# Exploring a nanobody interface with (S)-2-haloacid dehalogenase

The target is a bacterial (S)-2-haloacid dehalogenase: MYKAVLFDAYGTLLDVDAAAAKLAATDKFPELKTVWPELAALWRSRQLNYTWLRSLSHSYAPFWQLTCDSLDYALEALQLENQEMRDALLDLYRELDAYQDARPALDAVHAAGLPAAVLSNGNQEMIERAFAAAGLTDRLDSLLSVEDVGVFKPDPRVYQLGCARYDAQPEQILFVSSNGWDAAAAGLFGFTTIWANRAGMPVERLPRSPDFVAAGLEFVAAHLSAANS

The starting nanobody, numbered sequentially rather than by an antibody scheme: QVQLVESGGGLVQAGGSLRLSCAASGYTDSIKIMGWFRQAPGKEREGVAAMRLDSDITLYADSVKGRFTISRDKGKNTVYLQMDSLKPEDTATYYCAASSEGLVWRNFDHWGQGTQVTVSS

Backbone model:
């Protein structure tokens, strides 16, 4: 039925809040202790917003640059400008932790006899470093980056990378993302979608609803077992 | 097609060092990653070290971090594995491997013949 399972990276396999949370848990920057959730939220919000704006304005830059630019914005907006803090946050962001359910989900894909791949807004060097640090490189068959097409999600050329890599029609791809807008766009493109709704948010009010909604990645195993039976 | 030829294997006492070489030839323009795998008798082949040829990004198995170093000669299609502080459990056939894709262990598609490394206690 499926030819491949594609996973989003940041927020799905890799914990995007881990950098701010870890730094705040040290005693090095007391000003972060109570404000780090706001910093993480604003940083992520600007990071994603810049991907959409740069795609629409035809001003593509690598995702790492947007990660740096969005952090600079967030630190300034919260009056936390500090070069040492900035560098520490970026260093931690290069090597984010994997979520605890990431490995079991990837193992379930391979147990079903399917390749597991990443489809990410991250540029190639960025995601290669991140997945090496997260210890997932023995559980992934491909790292597909938007860098190959020079636009970000949700541009359909991004989702086409998966079809091209696996010689697949869109309905032969299972796509897993924690980002509701990403699941919606992937579904509109024709993928079968699992939205790993980690934050318990409402379904996005976009033209396509996810095919499956789960609290995390544990549903991947259940879905693939049912599909094989 | 790509040809990968390993050299430098041999017998060494525990605590010693060896340096493996892998020369790539033939149709190499599409190769982005080169690396080393090993297989001990009765065990599955496992990744040891790999590197991206257009950057300094490397990947190491946990069991060899700090002891093994992968490098390349930029003027030649050759990668090296420097193996220091060798242990008897490092005994295996070592294979050079190459990939045209990203730096993950599961997508290597070109393989050398292998060279034997034996570490005696």
């Amino acid at each position: 039925m499926y030819k491949a399972v594609l996973f989003d990276a940041y927020g799905t396999l890799l914990d995007v809040d881990a950098a701010a949370a870890k730094l705040a848990a040290t005693d090095k920057f007391p000003e972060l202790k109570t404000v780090w959730p706001e910093l993480a939220a604003l940083w992520r919000s600007r990071q994603l917003n810049y991907t959409w704006l740069r795609s629409l304005s035809h001003s593509y830059a690598p995702f790492w640059q947007l990660t740096c630019d969005s952090l600079d914005y967030a630190l300034e907006a919260l009056q936390l400008e500090n070069q040492e803090m900035r560098d520490a946050l970026l260093d931690l962001y290069r090597e984010l932790d994997a979520y605890q359910d990431a490995r079991p989900a990837l193992d379930a894909v391979h147990a079903a006899g399917l390749p597991a791949a990443v489809l990410s807004n991250g540029n190639q060097e960025m995601i290669e470093r991140a997945f090496a640090a997260a210890g997932l490189t023995d559980r992934l068959d491909s790292l597909l980056s938007v860098e190959d097409v020079g636009v970000f999600k949700p541009d359909p050329r991004v989702y086409q990378l998966g079809c091209a890599r696996y010689d697949a029609q869109p309905e032969q791809i299972l796509f897993v993302s924690s980002n509701g807008w990403d699941a919606a766009a992937a579904g509109l493109f024709g993928f079968t979608t699992i939205w790993a709704n980690r934050a318990g948010m409402p379904v996005e009010r976009l033209p396509r609803s996810p095919d499956f909604v789960a609290a995390g990645l544990e549903f991947v195993a259940a879905h693939l077992s049912a599909a094989n039976s | 097609q790509v040809q990968l030829v390993e050299s430098g294997g041999g017998l060494v006492q525990a605590g010693g060092s060896l340096r493996l070489s892998c020369a790539a030839s033939g149709y190499t323009d599409s190769i982005k990653i080169m690396g080393w795998f090993r297989q001990a008798p009765g065990k599955e082949r496992e990744g040891v070290a790999a590197m991206r040829l257009d950057s300094d990004i490397t990947l190491y198995a946990d069991s060899v971090k700090g002891r093994f170093t992968i490098s390349r000669d930029k003027g030649k299609n050759t990668v090296y594995l420097q193996m220091d502080s060798l242990k008897p459990e490092d005994t295996a056939t070592y294979y050079c491997a190459a990939s045209s894709e990203g730096l993950v262990w599961r997508n290597f598609d070109h393989w050398g013949q292998g060279t034997q490394v034996t570490v005696s206690s």

Every structure and binding outcome here comes from prediction, not measurement.

## Trial 1: L59I + E101T + R106V

Is the L59I + E101T + R106V variant predicted to bind more strongly than the starting design? No, it appears to bind far more weakly, so the starting design is the current lead.

In the binder's CDR3 loop, Glu101 forms a salt bridge with target Arg165, while Arg106 pairs with target Asp141 and hydrogen-bonds to His110. Threonine and valine erase those charges, which may matter more than reshaping binder Leu59 against target Ala132 and Thr137. The variant cannot be placed reliably, so this inference rests on the old contacts.

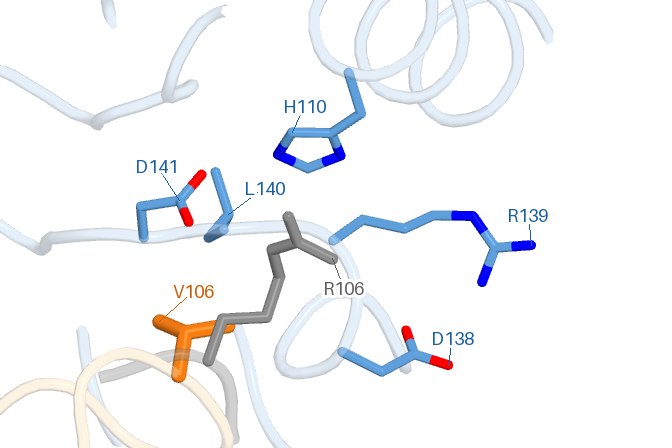
R106V is overlaid on the earlier pose, with the old side chain gray, the new one orange, and target residues including His110 and Asp141 blue. Throughout, dashed lines are the polar contacts of just the one model drawn; a bond that most other predictions lack is treated as absent in the text.

## Trial 2: R52G + I57V + L59G

What is the expected effect of R52G + I57V + L59G on binding? It is expected to diminish binding sharply, and the current lead stays.

All these swaps shrink CDR2 side chains. Binder Arg52 forms a salt bridge with target Glu128, Ile57 rests against target Glu125, and Leu59 covers target Ala132 and Thr137. No dependable pose emerges, perhaps because the glycines both strip away contact surface and loosen the backbone.

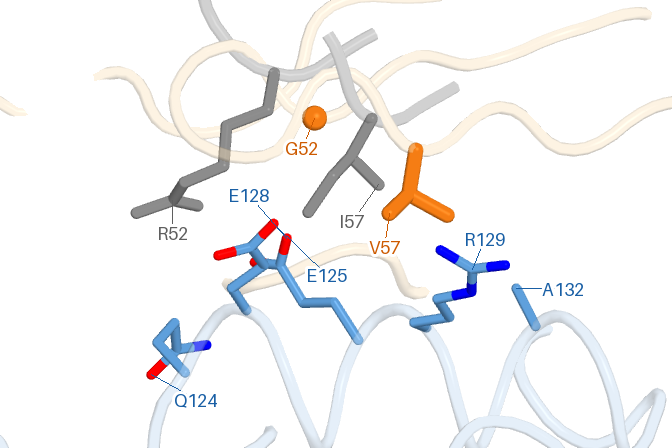
I57V and R52G appear with target Glu125, Glu128 and Arg129.

## Trial 3: D29F + S99N + N107P

Which better describes D29F + S99N + N107P: a stronger predicted binder than the current lead, or a weaker one? A much weaker one, and the swaps are dropped.

The contacts explain little: binder Asp29 and Ser99 have no lasting contact with the target, and Asn107 only grazes target Asp141. Proline might distort CDR3, but the variant yields no trustworthy complex in which to check.

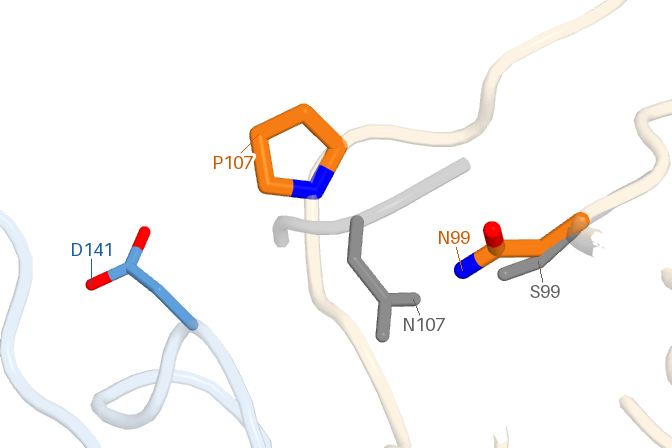
N107P and S99N are superimposed on the earlier pose with target Asp141.

## Trial 4: V104L + N107T

Is V104L + N107T predicted to bind the target more strongly? No, it appears to bind much more weakly, leaving the current lead unchanged.

Binder Val104 nestles among target Thr137, Leu140, Asp141 and Leu143. Leucine keeps the hydrophobic character but reaches farther, while threonine adds branching near the backbone at binder position 107. With the variant's placement uncertain, neither swap can take the blame alone.

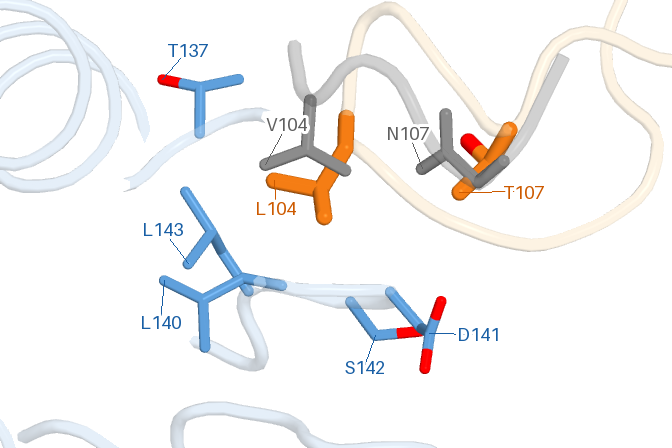
V104L and N107T are shown with target Thr137, Leu140, Asp141 and Leu143.

## Trial 5: D56W + V104Y + R106T

How is D56W + V104Y + R106T expected to affect binding? The prediction is a large loss, so none of these swaps is kept.

Replacing binder Asp56 removes a negative charge near target Glu125, which could ease repulsion. However, tyrosine may be too bulky for the space around binder Val104, and threonine cannot reproduce Arg106's salt bridge to target Asp141. The new contacts remain unresolved.

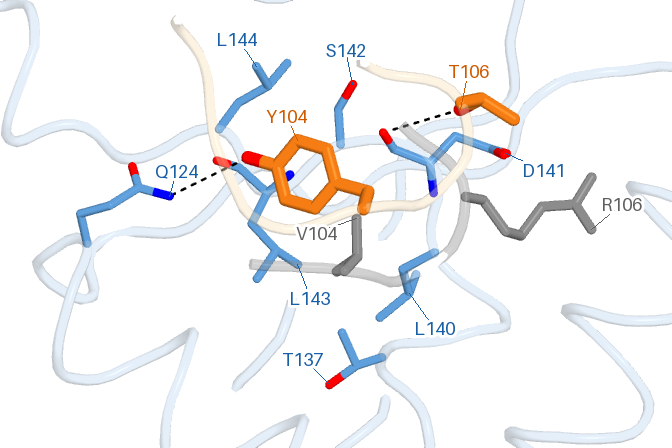
V104Y and R106T are drawn with target Thr137, Leu140, Asp141 and Leu143.

## Trial 6: R52E + I57N + E101L

Is R52E + I57N + E101L modelled as a stronger binder than the current lead, or a weaker one? A far weaker one, with no settled pose, and it is set aside.

Reversing the charge of binder Arg52 would put an acid opposite target Glu128. Leucine at binder position 101 also gives up the salt bridge to target Arg165 and the hydrogen bond to Ser142, while Asn57 offers less hydrophobic surface. Any of these could contribute.

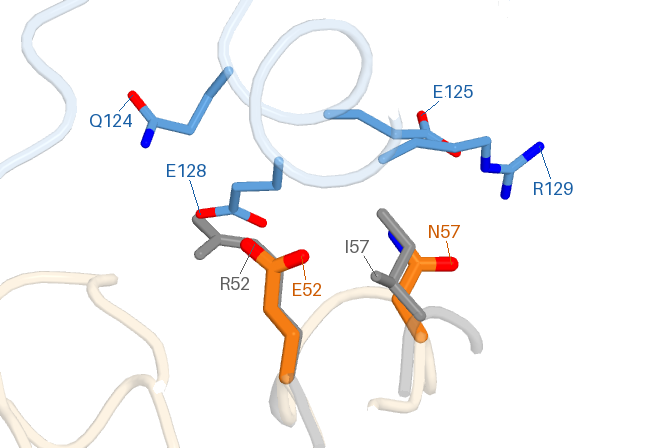
I57N and R52E are laid over the earlier pose near target Glu125, Glu128 and Arg129.

## Trial 7: L59H + E101P + L103F

Is L59H + E101P + L103F predicted to bind more tightly? No, it appears far weaker, and the current lead stands.

Binder Leu103 lies against target Glu128 and hydrogen-bonds to it through the backbone. A nearby proline and a larger ring could disturb that arrangement, on top of removing binder Glu101's charge and altering position 59. The model finds no convincing placement to confirm this.

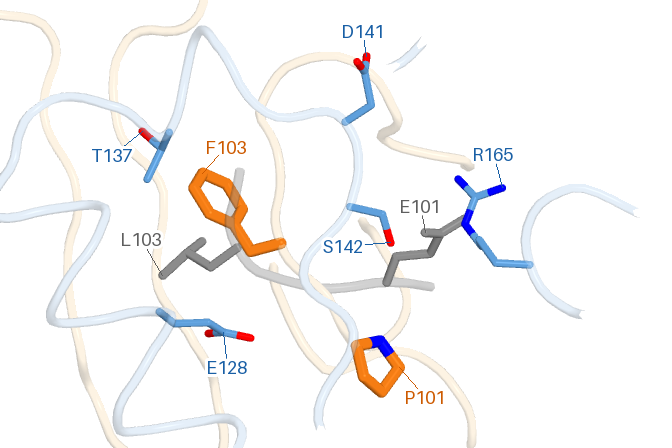
L103F and E101P are shown with target Glu128, Ser142 and Arg165.

## Trial 8: D54N + V104T

What effect should we expect D54N + V104T to have on binding? It is expected to enhance binding, and the variant becomes the current lead.

Threonine is about valine's size but carries a hydroxyl. Binder Thr104 still touches target Leu140 and Leu143, and gives up packing against Thr137 and Asp141 while gaining a hydrogen bond to the Leu140 backbone. Binder position 54 makes no persistent contact before or after. The new bond is a plausible explanation, though the swaps are not tested separately.

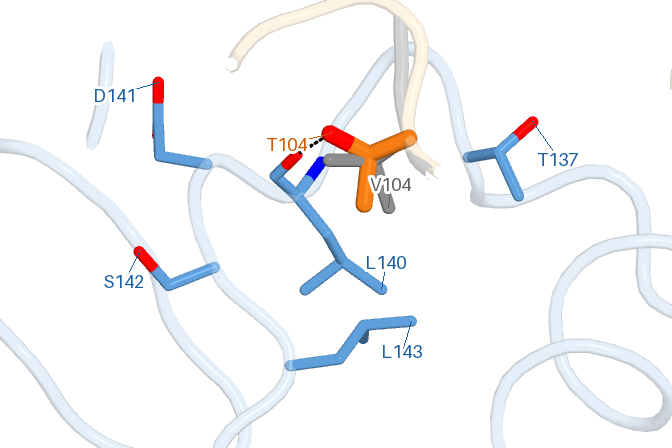
V104T appears among target Thr137, Leu140, Asp141, Ser142 and Leu143.

## Trial 9: I33H + L59S + G102S

Does I33H + L59S + G102S give a stronger or a weaker predicted binder than the current lead? A stronger one, and all three swaps carry forward.

In CDR1, binder Ile33 only brushes target Glu128, whereas His33 presses against it and forms a hydrogen bond. Binder Ser59 trades leucine's packing for a hydrogen bond to target Thr137. Binder Ser102, replacing a glycine with only glancing contacts, meets target Leu143 and bonds to its backbone.

Elsewhere, binder Ile57 now reaches target Arg129, and Thr104 gains contact with target Ser142 and a hydrogen bond to the Asp141 backbone. Together, these polar groups seem to suit the exposed hydrogen-bonding partners on this surface.

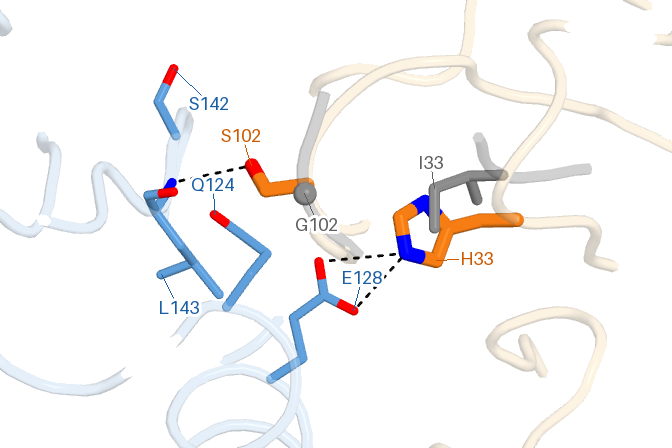
G102S and I33H are drawn with target Gln124, Glu128, Ser142 and Leu143.

## Trial 10: H33D + S102L + W105Y

Is H33D + S102L + W105Y predicted to strengthen binding? No, it appears to weaken it greatly, so the current lead is retained.

Aspartate at binder position 33 would face the like charge of target Glu128, and leucine at 102 puts bulk in place of a small polar group beside target Leu143. Binder Trp105 lies against target Thr137 and Asp138, with a backbone-to-backbone hydrogen bond to Thr137. Tyrosine could keep that bond but offers less surface. Without a reliable pose, these remain possibilities.

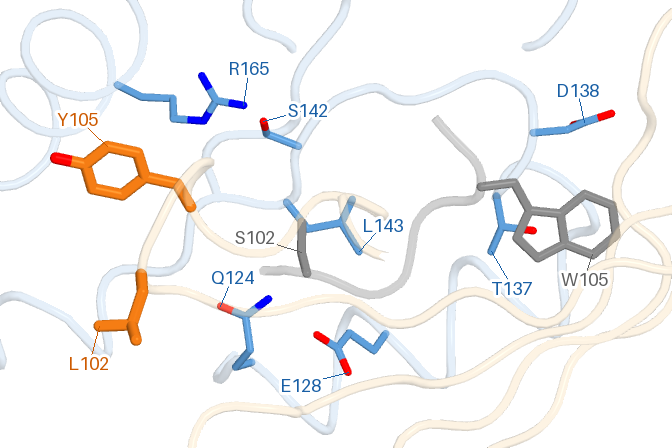
W105Y and S102L are overlaid on the earlier pose with target Thr137, Asp138 and Leu143.

## Trial 11: R52Y + T104V + N107G

What is R52Y + T104V + N107G expected to do to binding? It is expected to reduce binding severely, and the swaps are discarded.

In the current lead, binder Arg52 pairs with target Glu128, Thr104 bonds to the backbone of target Leu140 and Asp141, and Asn107 also bonds to that Asp141 backbone. Removing the charge, hydroxyl and amide together probably undoes this network, although the variant's own contacts are uncertain.

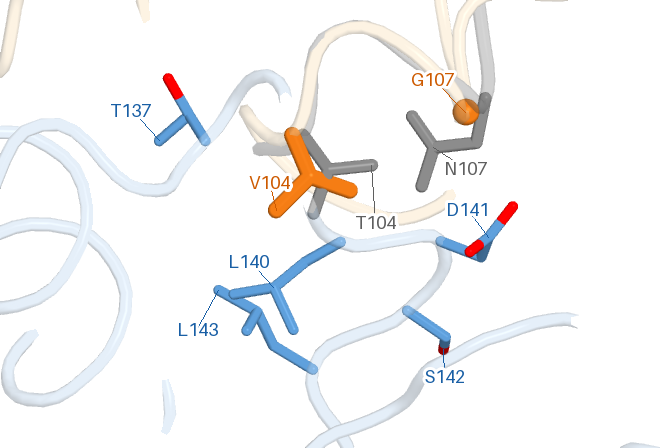
T104V and N107G are shown with target Leu140, Asp141 and Leu143.

## Trial 12: E101D + T104L + N107S

Which fits E101D + T104L + N107S better: stronger predicted binding than the current lead, or weaker? Stronger, and this variant takes over as the current lead.

Binder Leu104 gives up threonine's hydrogen bonds but spreads across target Thr137, Leu140, Asp141, Ser142 and Leu143. The shorter Asp101 loses the salt bridge to target Arg165 and only skims Gln124 and Glu128, while binder Ser107 has no stable contact. Binder Ser102 also loses its hold on target Leu143, and Leu103 its backbone bond to target Glu128.

With so much lost, the contacts do not readily explain the gain, though better hydrophobic filling may contribute. Leucine is also part of the much weaker prediction in trial 4, so its value seems to depend on the surrounding residues.

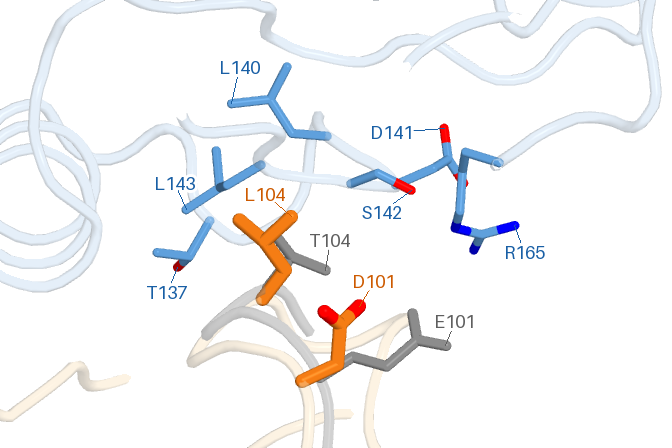
T104L and E101D appear with target Thr137, Leu140, Leu143 and Arg165.

## Trial 13: R52Y + W105R + R106Y

Is R52Y + W105R + R106Y predicted to bind the target more strongly? No, it appears to bind far more weakly, and the current lead holds.

The tyrosines remove the binder's positive charges opposite target Glu128 and Asp141. An arginine at position 105 might in principle reach target Asp138, but it sacrifices tryptophan's broad ring. No credible complex emerges, suggesting that a charge added nearby does not make up for these losses.

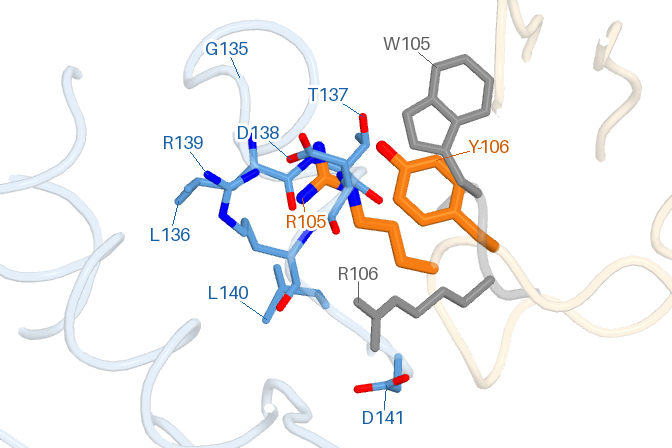
R106Y and W105R are placed on the earlier pose beside target Thr137, Asp138 and Asp141.

## Trial 14: R52E + S102V + L104I

What is the expected effect of R52E + S102V + L104I? Binding is expected to fall steeply, so these swaps are left behind.

Binder Arg52 sits against target Glu125 and pairs with Glu128, so glutamate there would probably be repelled. Valine replaces the lightly engaged Ser102, and isoleucine changes the shape presented to target Leu140 and Leu143. The pose is unresolved, and the effects cannot be separated.

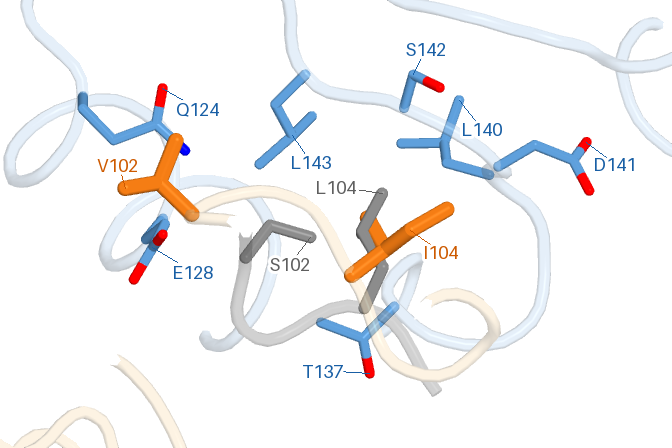
L104I and S102V are superimposed on the earlier pose with target Glu128, Leu140 and Leu143.

## Trial 15: I57V + D101E + L104V

Is I57V + D101E + L104V a stronger or a weaker predicted binder than the current lead? A much weaker one, and it is not adopted.

Valine trims binder Ile57, which contacts target Glu125 and Arg129, and shortens Leu104 beside target Leu140 and Leu143. Lost packing is plausible, though no firm pose shows it. Glu101 and Val104 both belong to the starting interface, which again points to the importance of context.

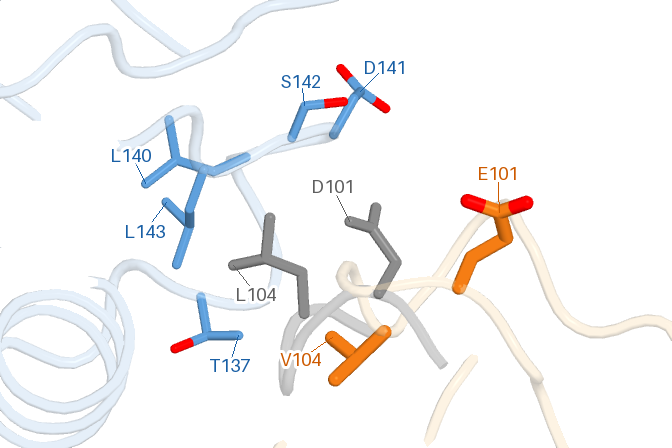
L104V and D101E are drawn with target Thr137, Leu140, Ser142 and Leu143.

## What this target wants from a binder

The best design overall comes from trial 12 and is predicted to bind far more strongly than the start. It carries I33H + D54N + L59S + E101D + G102S + V104L + N107S.

Its sequence: QVQLVESGGGLVQAGGSLRLSCAASGYTDSIKHMGWFRQAPGKEREGVAAMRLNSDITSYADSVKGRFTISRDKGKNTVYLQMDSLKPEDTATYYCAASSDSLLWRSFDHWGQGTQVTVSS

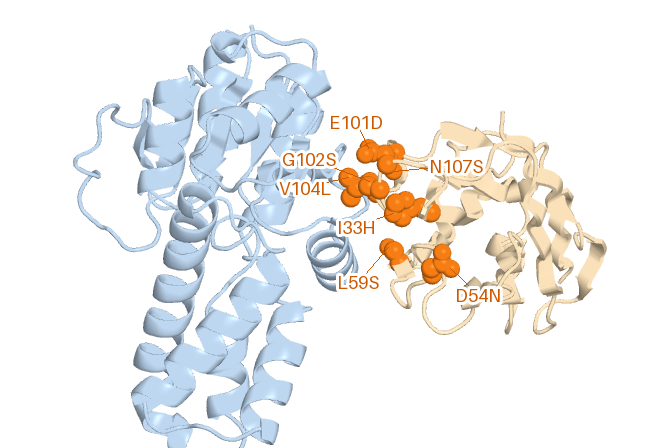
The whole final complex shows the target in pale blue and the binder in pale orange, with side chains that differ from the start as orange spheres.

Along the target helix bearing Glu125, Glu128 and Arg129, the predictions favor complementary charges and hydrogen bonds. Binder Arg52 and His33 engage target Glu128, Asp56 forms a salt bridge with target Arg129, and Ile57 supplies nonpolar packing. Nearby, the small hydroxyl side chain of binder Ser59 suits target Thr137.

In CDR3, they favor a hydrophobic run followed by a positive charge. Leu103 rests on target Glu128, Leu104 fills the patch around target Leu140 and Leu143, Trp105 covers target Thr137 and Asp138, and Arg106 holds target His110 and Asp141. Threonine offers a hydrogen-bonding alternative at position 104, and the salt bridge to target Arg165 appears dispensable in the final setting.

The predictions disfavor combinations that remove binder Arg52, Trp105 or Arg106, shorten Ile57, place an acid at position 33 or 52, or put proline at 101 or 107. Because every trial changes several residues, these preferences are inferred from groups of swaps rather than established for any one alone.